Side-chain requirements for a nanobody against phosphoribosyl-AMP cyclohydrolase

A largely helical protein surface poses an awkward chemical problem. Most of its backbone hydrogen bonds are already satisfied, and charged, polar and nonpolar side chains lie close together, so a binder must repay the cost of displacing water from a mixed patch. The site considered here, on bacterial phosphoribosyl-AMP cyclohydrolase, an enzyme of histidine biosynthesis, is of this kind.

Target sequence: MSDNWIENLKYDERGLIPAIAQDHQDGTILMMAWMNRHALELTIATGEVHYWSRSRQELWHKGATSGHIQKLKKLYYDCDRDVILVKIEQVGDIACHTGERSCFFKEVPLTK

Starting nanobody (VHH): ELQLVESGGGLVQAGGSLTVSCAASGFTSSSLFSGWSRQAPGKERELVAGILPSGVPYYADTVKGRFTISRDNAKNTLYLQMNSLKPEDTAMYYCARHDLGSDKFAGEMDYWGQGTQVTVSG

Predicted starting complex, target first:
């Protein structure tokens, strides 16, 4: 029987778990994407974040083409084992394909 | 005692092929990532290929289509078949293993062999 915490995570029906990427220094939430088990294992083994691309149905080495890789600094899973948090160094300070530092740059106005 | 012993390195002409091997002993974990990293003088180590515990292979873009990783579980041996070799493939090739289920620092392998030199002459 394996003591492997990776096997004990709660992957969804597609074999995926959401992963939040946060800047390791200032705490900015940079993006969210999905990992399957292999993407998580590669992230740990290489120290560079890998996701699963739902649209392309393939492993996604974040930033491999652009050079804007995400260097892993710390890794957490949440209290009920269904979310991953990676604290990362965002090389080039661009996490979003739009060229923004964070994918969360479009504010919805609140009417109060 | 946990050991990783590489062999099969050598001098080869550009465009040629070479297979390096890694014999492992003493490992009992079922969550091991097994792979090959290389380091040229003055450069950082680069993970070029690996096998996930499930048996799924991984290749760095710099070697994809040219290198093939495989393992023989009965012999506890990991292989790297390197085809279409280029002078930039010249490096010390290290067998490495990482227990993916451990709480050790990510991005660094837990266990390393001594390395085997591969030299590609142009």
């Amino acid at each position: 029987m394996s003591d492997n915490w990776i096997e004990n995570l709660k992957y969804d029906e597609r074999g995926l778990i959401p992963a939040i990427a946060q800047d390791h220094q200032d705490g900015t939430i940079l993006m969210m994407a999905w990992m399957n088990r292999h993407a998580l294992e590669l992230t740990i083994a290489t120290g560079e974040v890998h996701y699963w691309s739902r649209s392309r149905q393939e492993l996604w080495h974040k930033g491999a083409t652009s050079g804007h890789i995400q260097k892993l600094k710390k890794l957490y899973y949440d209290c009920d084992r269904d979310v991953i948090l990676v604290k990362i160094e965002q090389v080039g300070d661009i996490a979003c394909h739009t060229g923004e530092r964070s994918c969360f740059f479009k504010e919805v106005p609140l009417t109060k | 005692e946990l050991q990783l012993v590489e062999s099969g390195g050598g001098l080869v002409q550009a465009g040629g092929s070479l297979t390096v091997s890694c014999a492992a002993s003493g490992f009992t974990s079922s969550s091991l990532f097994s792979g090959w990293s290389r380091q040229a003088p003055g450069k950082e180590r680069e993970l070029v290929a690996g096998i996930l515990p499930s048996g799924v292979p991984y290749y760095a873009d710099t070697v994809k289509g040219r290198f093939t990783i495989s393992r023989d579980n009965a012999k506890n041996t990991l292989y790297l078949q390197m085809n279409s070799l280029k002078p930039e493939d010249t490096a010390m090739y290290y067998c490495a293993r990482h227990d993916l289920g451990s709480d050790k620092f990510a991005g660094e392998m837990d266990y390393w062999g001594q390395g085997t030199q591969v030299t590609v002459s142009g």

All structures and outcomes described here are model predictions, and none comes from experiment. Residues are numbered sequentially along each chain, without an antibody numbering scheme. Each variant is made from, and compared with, the best design so far, called the working design.

The first variant carries P53Y in CDR2, where proline only grazes the target's Glu41. Judged against the starting design, its predicted hold on the target is looser. No reliable pose emerges, so contacts cannot explain the result, though proline's rigidity may help shape the loop.

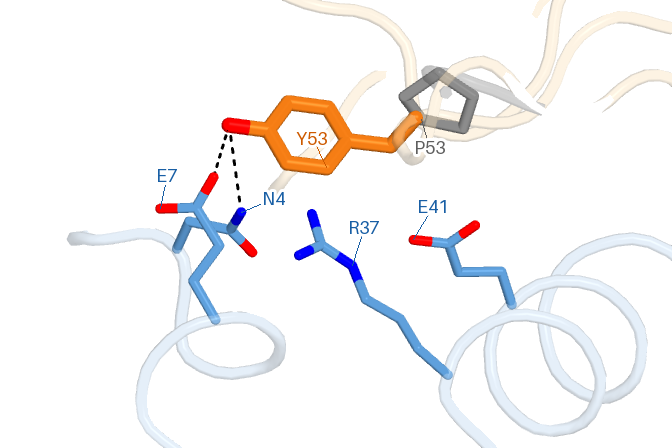
P53Y near target Asn4, Glu7, Arg37 and Glu41, with the old side chain in gray, the new one in orange and target residues in blue. Dashes in these pictures mark polar contacts in a single prediction; the text goes by what most predictions agree on, which may be fewer bonds.

G101T, D103T and F105E come together in CDR3. Gly101 and Phe105 lightly touch the target's Trp5 and Lys73, respectively, while Asp103 has no lasting contact. With the binder so modified, predicted affinity rises, and this becomes the working design. Thr101 rests against the target's Asn4 and Trp5, whereas Thr103 and Glu105 make no steady contact. The added packing is a plausible cause, but no single edit can be credited.

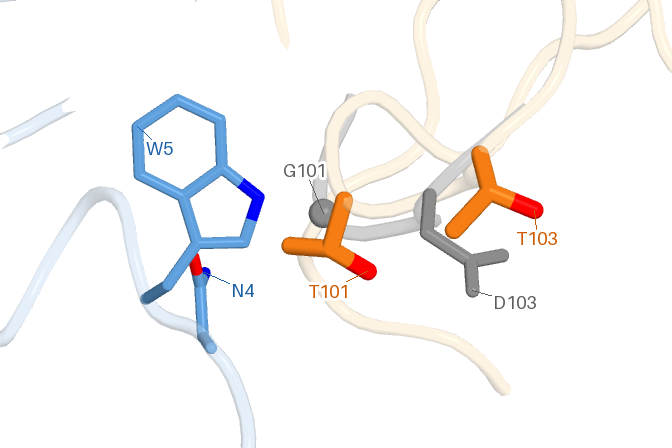
G101T and D103T, with target Asn4 and Trp5.

The next variant combines L52T, L100D and T101D. In CDR2, Leu52 lies against target His38, Glu41 and Leu42; in CDR3, Leu100 covers target Glu41, Ile44 and Ala45, and Thr101 meets Asn4 and Trp5. Computed affinity is greatly worsened, and the complex cannot be modelled with confidence. Shortening both leucines and bringing carboxylates near a target glutamate could each contribute.

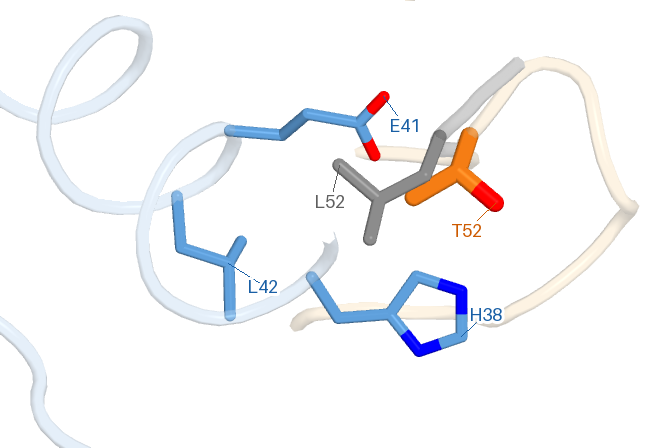
L52T laid onto the earlier design's pose, with target His38, Glu41 and Leu42.

Y58R replaces a CDR2 tyrosine that leans on the target's Leu42 and Thr46. Incorporating it is predicted to reduce affinity sharply. There is no dependable pose, but a flexible, charged side chain is probably a poor substitute for a ring on these uncharged residues.

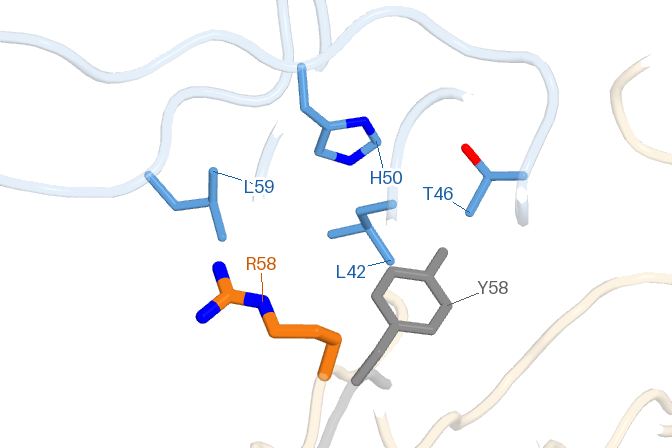
Y58R, with target Leu42, Thr46, His50 and Leu59.

S34M alters a CDR1 serine with no steady target contact. The edit is predicted to be beneficial for binding and is carried forward. Met34 does not engage the target either, and the binder's Leu100 loses its packing on target Ile44. The contacts do not explain the gain; methionine may improve packing within the nanobody.

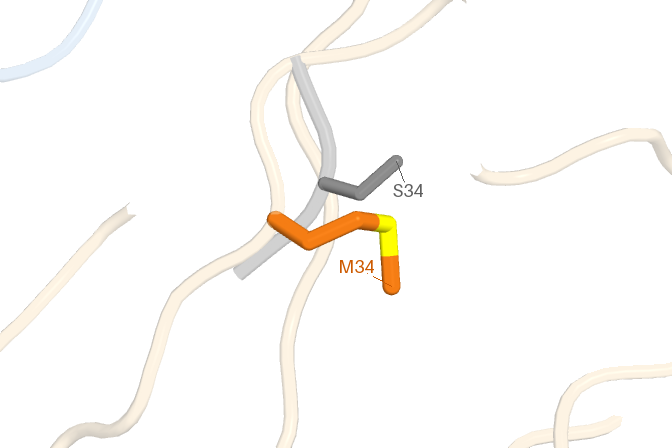
S34M, with no target residue close enough to be drawn.

M109G removes a CDR3 side chain that brushes the target's Ala45. Against the working design, the modelled hold is looser. Gly109 has no stable contact, and the binder's Ser54 stops packing on target His38, although Leu100 regains target Ile44 and Thr101 adds a backbone hydrogen bond to target Trp5. Glycine may leave the loop too flexible.

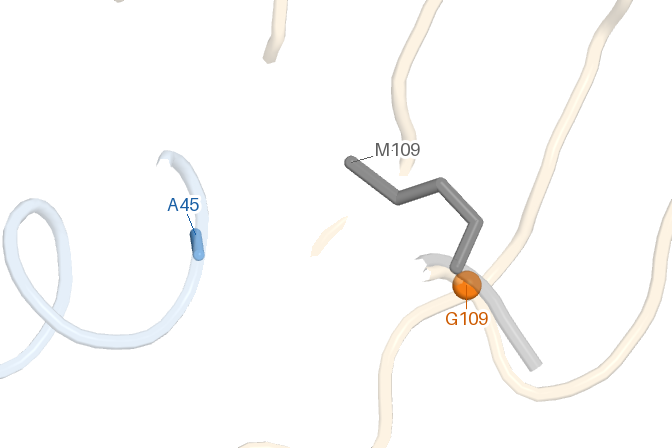
M109G, with target Ala45.

F33I, Y58T and L100Y span all three CDRs. Beforehand, Phe33 sits on target Ala45, Tyr58 on target Thr46, and Leu100 on target Glu41 and Ala45. Through these edits, predicted affinity falls steeply. No trustworthy pose results, and the loss cannot be divided among the three.

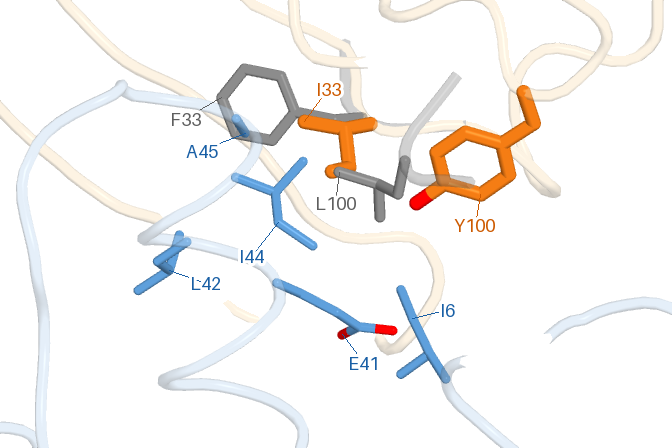
L100Y and F33I laid onto the earlier design's pose, with target Ile6, Glu41, Leu42, Ile44 and Ala45.

F33H, H98R and L100Y change three residues that converge on the target's Ala45, with Leu100 also reaching its Glu41. Expected affinity is much worsened. The binder shifts: His33 keeps target Ala45, Arg98 meets Ile44, and Tyr100 moves to Asn4. The binder's Ser54 trades target His38 for Glu41, and framework Leu47 leaves target Thr46. Together the edits seem to disturb how the nanobody sits on the helix.

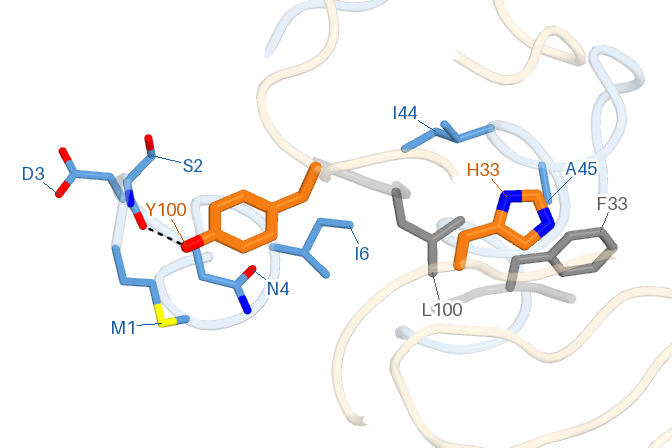
L100Y and F33H, with target residues including Asn4, Ile6, Ile44 and Ala45.

L52S puts a small polar residue in place of the leucine that spans target His38, Glu41 and Leu42. Incorporating it is expected to reduce affinity greatly. Ser52 touches only Glu41 of the three, and both it and the binder's Ser54 form hydrogen bonds to that glutamate. These bonds, which must compete with water, apparently cannot replace the lost nonpolar packing.

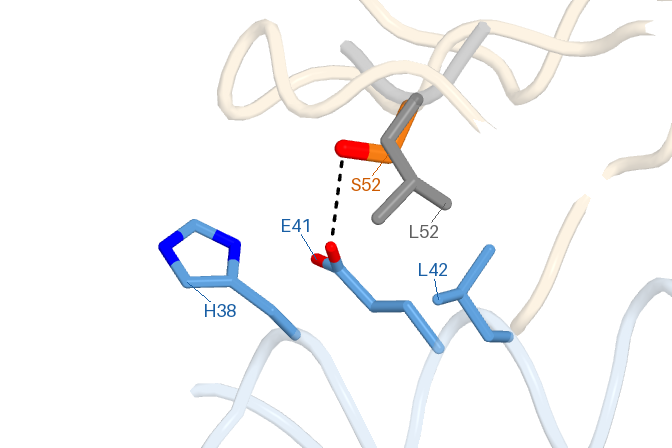
L52S, with target His38, Glu41 and Leu42.

G107Y adds a ring to a CDR3 glycine whose backbone hydrogen-bonds to the backbone of target Ile44. The edit is predicted to be detrimental to binding. Tyr107 lies against target Leu72 and Leu100 recovers target Ile44, but the backbone bond is gone. The loop may need glycine's small size or conformational freedom at this close approach.

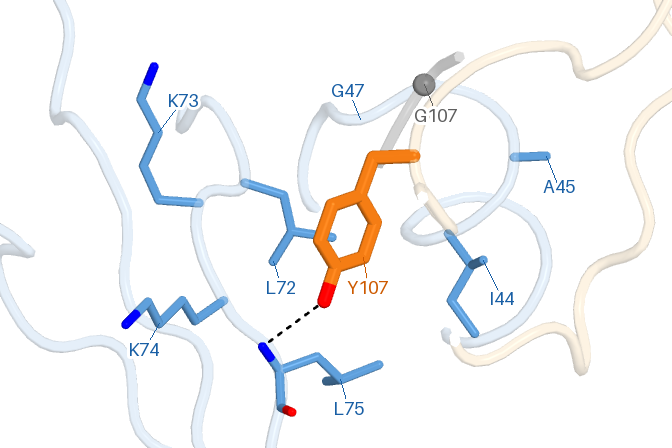
G107Y, with target residues including Ile44, Gly47 and Leu72.

F33I, by itself, exchanges the CDR1 ring on target Ala45 for a branched aliphatic group. Judged against the working design, the predicted hold is far looser. The binder cannot be placed reliably, but the result suggests that hydrophobicity is insufficient here without the reach or flat face of phenylalanine.

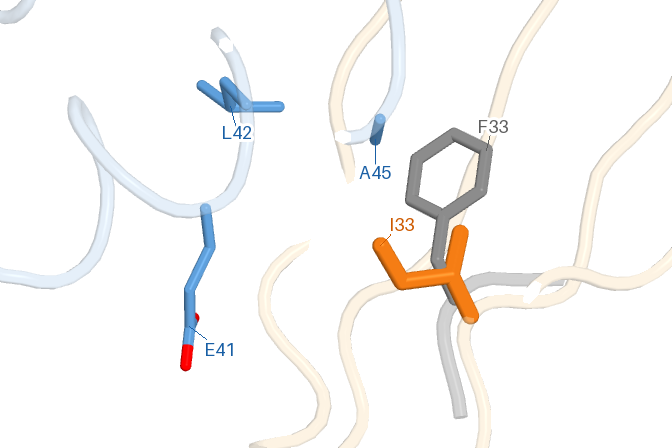
F33I, with target Glu41, Leu42 and Ala45.

Y58G strips away the side chain resting on the target's Thr46. With this modification, computed affinity falls a long way. Gly58 makes no persistent contact, which suggests that the tyrosine's packing is an important part of the interface.

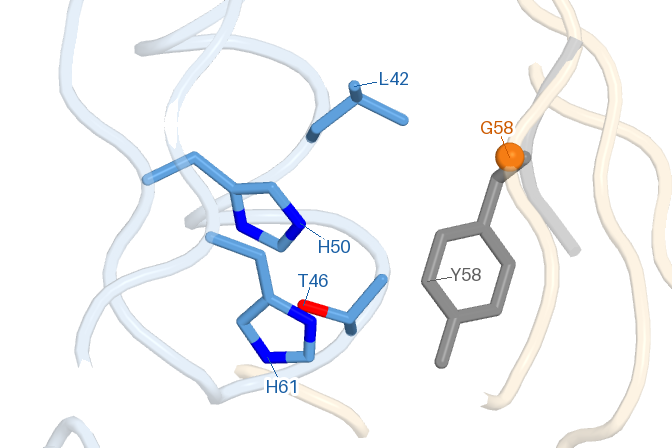
Y58G, with target Leu42, Thr46, His50 and His61.

H98R, by itself, replaces the CDR3 histidine lying against target Ala45. Predicted affinity is improved, and the edit joins the working design. Arg98 only skims target Ile44, while the binder's Leu100 again packs against that residue. The benefit may be indirect, although the same Leu100 contact appears in losing variants and cannot be the whole explanation. The earlier triple variant containing H98R thus concealed an edit that is favorable alone.

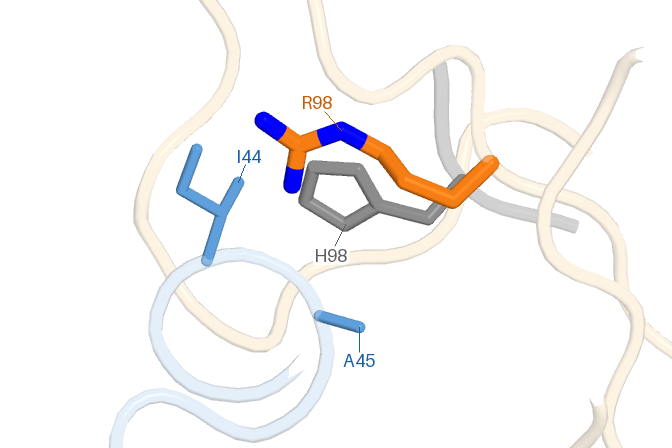
H98R, with target Ile44 and Ala45.

L52G removes the side chain that contacts target His38, Glu41 and Leu42. Incorporating it is predicted to reduce affinity. Gly52 scarcely reaches Glu41, the binder's Ser54 turns from target His38 to Glu41, and Tyr58 loses target Thr46, while Phe33 gains target Leu42. As with serine, the rearranged contacts seem unable to make up for the leucine.

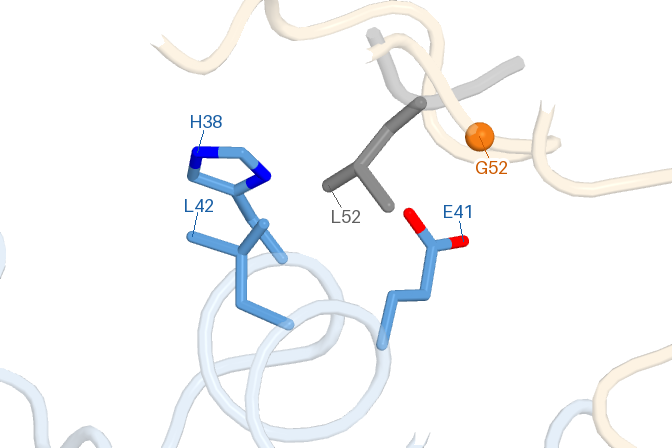
L52G, with target His38, Glu41 and Leu42.

R98E, L100R and T101E redistribute charge in CDR3. Arg98 grazes target Ile44, Leu100 covers target Glu41, Ile44 and Ala45, and Thr101 meets target Asn4 and Trp5. The combination is predicted to be highly detrimental to binding, and it yields no credible pose. Placing charge over a largely nonpolar patch may be costly, though the individual effects are unresolved.

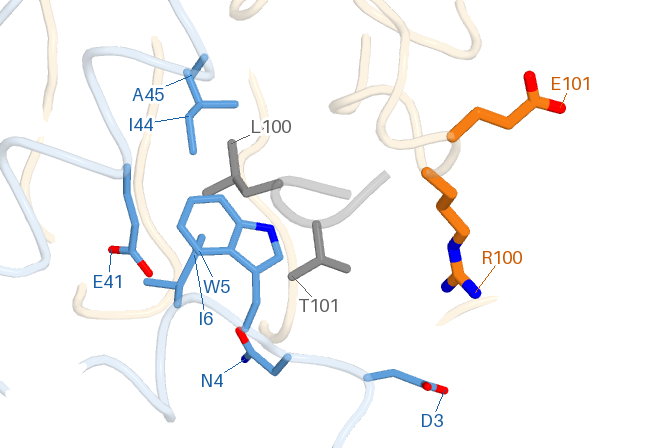
L100R and T101E laid onto the earlier design's pose, with target residues including Asn4, Trp5, Glu41 and Ile44.

G107H returns to the glycine that pairs with the backbone of target Ile44. Relative to the working design, the modelled hold is looser. His107 keeps that hydrogen bond and adds packing on target Thr46, so the contacts do not account for the loss. Accommodating a side chain may strain the loop.

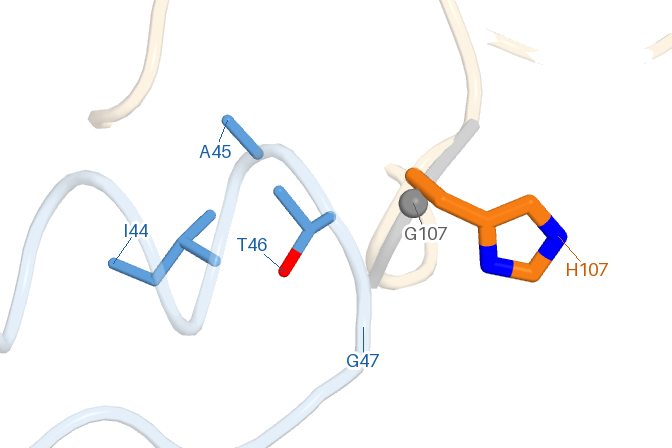
G107H, with target Ile44, Ala45, Thr46 and Gly47.

G107E gives the same glycine, bonded to target Ile44, an acidic side chain. Through this edit, expected affinity falls. Glu107 preserves the bond and touches target Thr46, and Thr101 gains a backbone hydrogen bond to target Trp5. That three chemically different replacements all lose points to a preference for glycine itself.

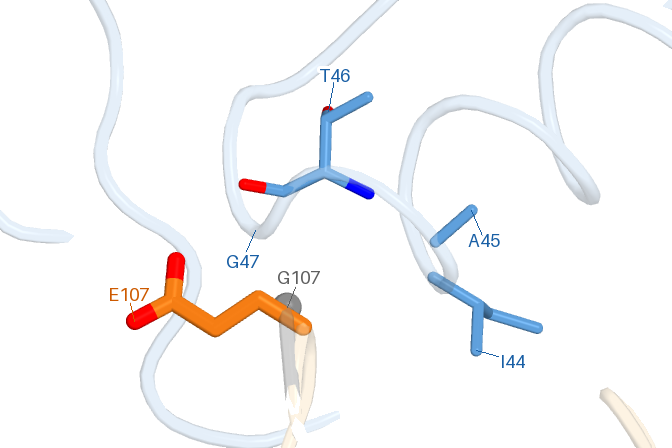
G107E, with target Ile44, Ala45, Thr46 and Gly47.

L100Y, by itself, enlarges the residue covering target Glu41, Ile44 and Ala45. Computed affinity is severely worsened. Tyr100 retains Glu41 and Ile44 and forms a backbone hydrogen bond with target Trp5, but gives up Ala45. The binder's Tyr58 and Met109 pick up target Leu42 and Ala45, respectively. The ring probably fits the helix less well than leucine, whatever contacts it brings elsewhere.

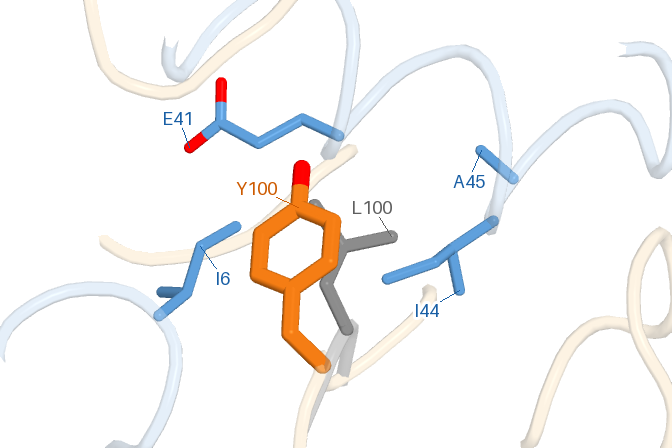
L100Y, with target Ile6, Glu41, Ile44 and Ala45.

V56S, R98I and G107W are made together. Val56 in CDR2 rests on target His38, Arg98 brushes target Ile44, and Gly107 bonds to that isoleucine's backbone. Incorporating the three is predicted to reduce affinity sharply, and the pose is left uncertain. A penalty for tryptophan would agree with the other replacements of Gly107, but the accompanying edits may share responsibility.

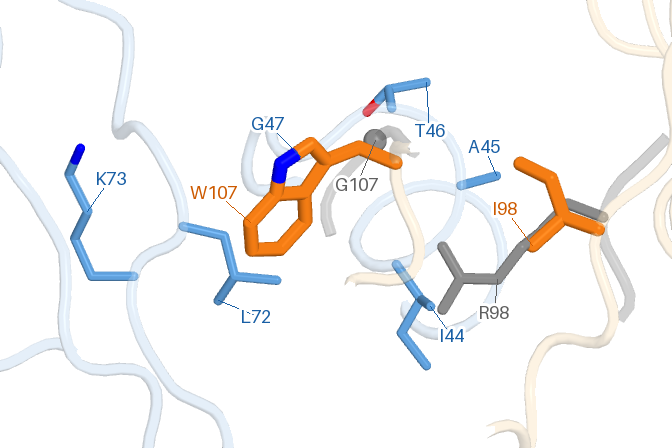
G107W and R98I, with target residues including Ile44, Thr46 and Leu72.

The best design overall is the working design carrying S34M, H98R, G101T, D103T and F105E. It is predicted to bind far better than the start, and its interface is modelled with confidence.

Final sequence: ELQLVESGGGLVQAGGSLTVSCAASGFTSSSLFMGWSRQAPGKERELVAGILPSGVPYYADTVKGRFTISRDNAKNTLYLQMNSLKPEDTAMYYCARRDLTSTKEAGEMDYWGQGTQVTVSG

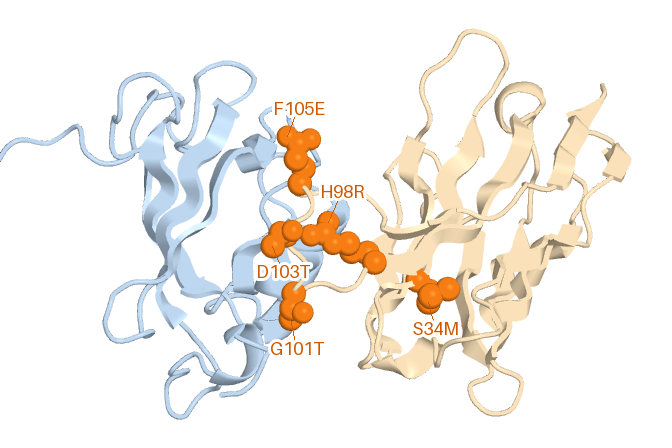
The whole final complex, with the target in pale blue, the binder in pale orange and side chains that differ from the start as orange spheres.

The predictions favor a binder that covers the target helix from His38 to Thr46 with closely fitted, mostly nonpolar side chains. Single edits give the strongest support to the binder's aromatic Phe33 and Tyr58, on target Ala45 and Thr46, and to its Leu52 and Leu100, which both meet target Glu41. Glycine is preferred at binder position 107, where the backbone bonds to target Ile44. The binder's Leu47, Ser54, Val56, Thr101 and Ala106 complete the interface, though none is tested alone. Met34, Arg98, Pro53 and Met109 in the binder are favored over the alternatives tried despite little or no target contact, perhaps because they support the loops.

The predictions disfavor shrinking either leucine or making it polar where that is tested, enlarging Leu100 to tyrosine, removing the ring of Phe33 or Tyr58, and adding a side chain at position 107. On this surface, extra hydrogen bonds are not predicted to compensate for the loss of well-fitted packing.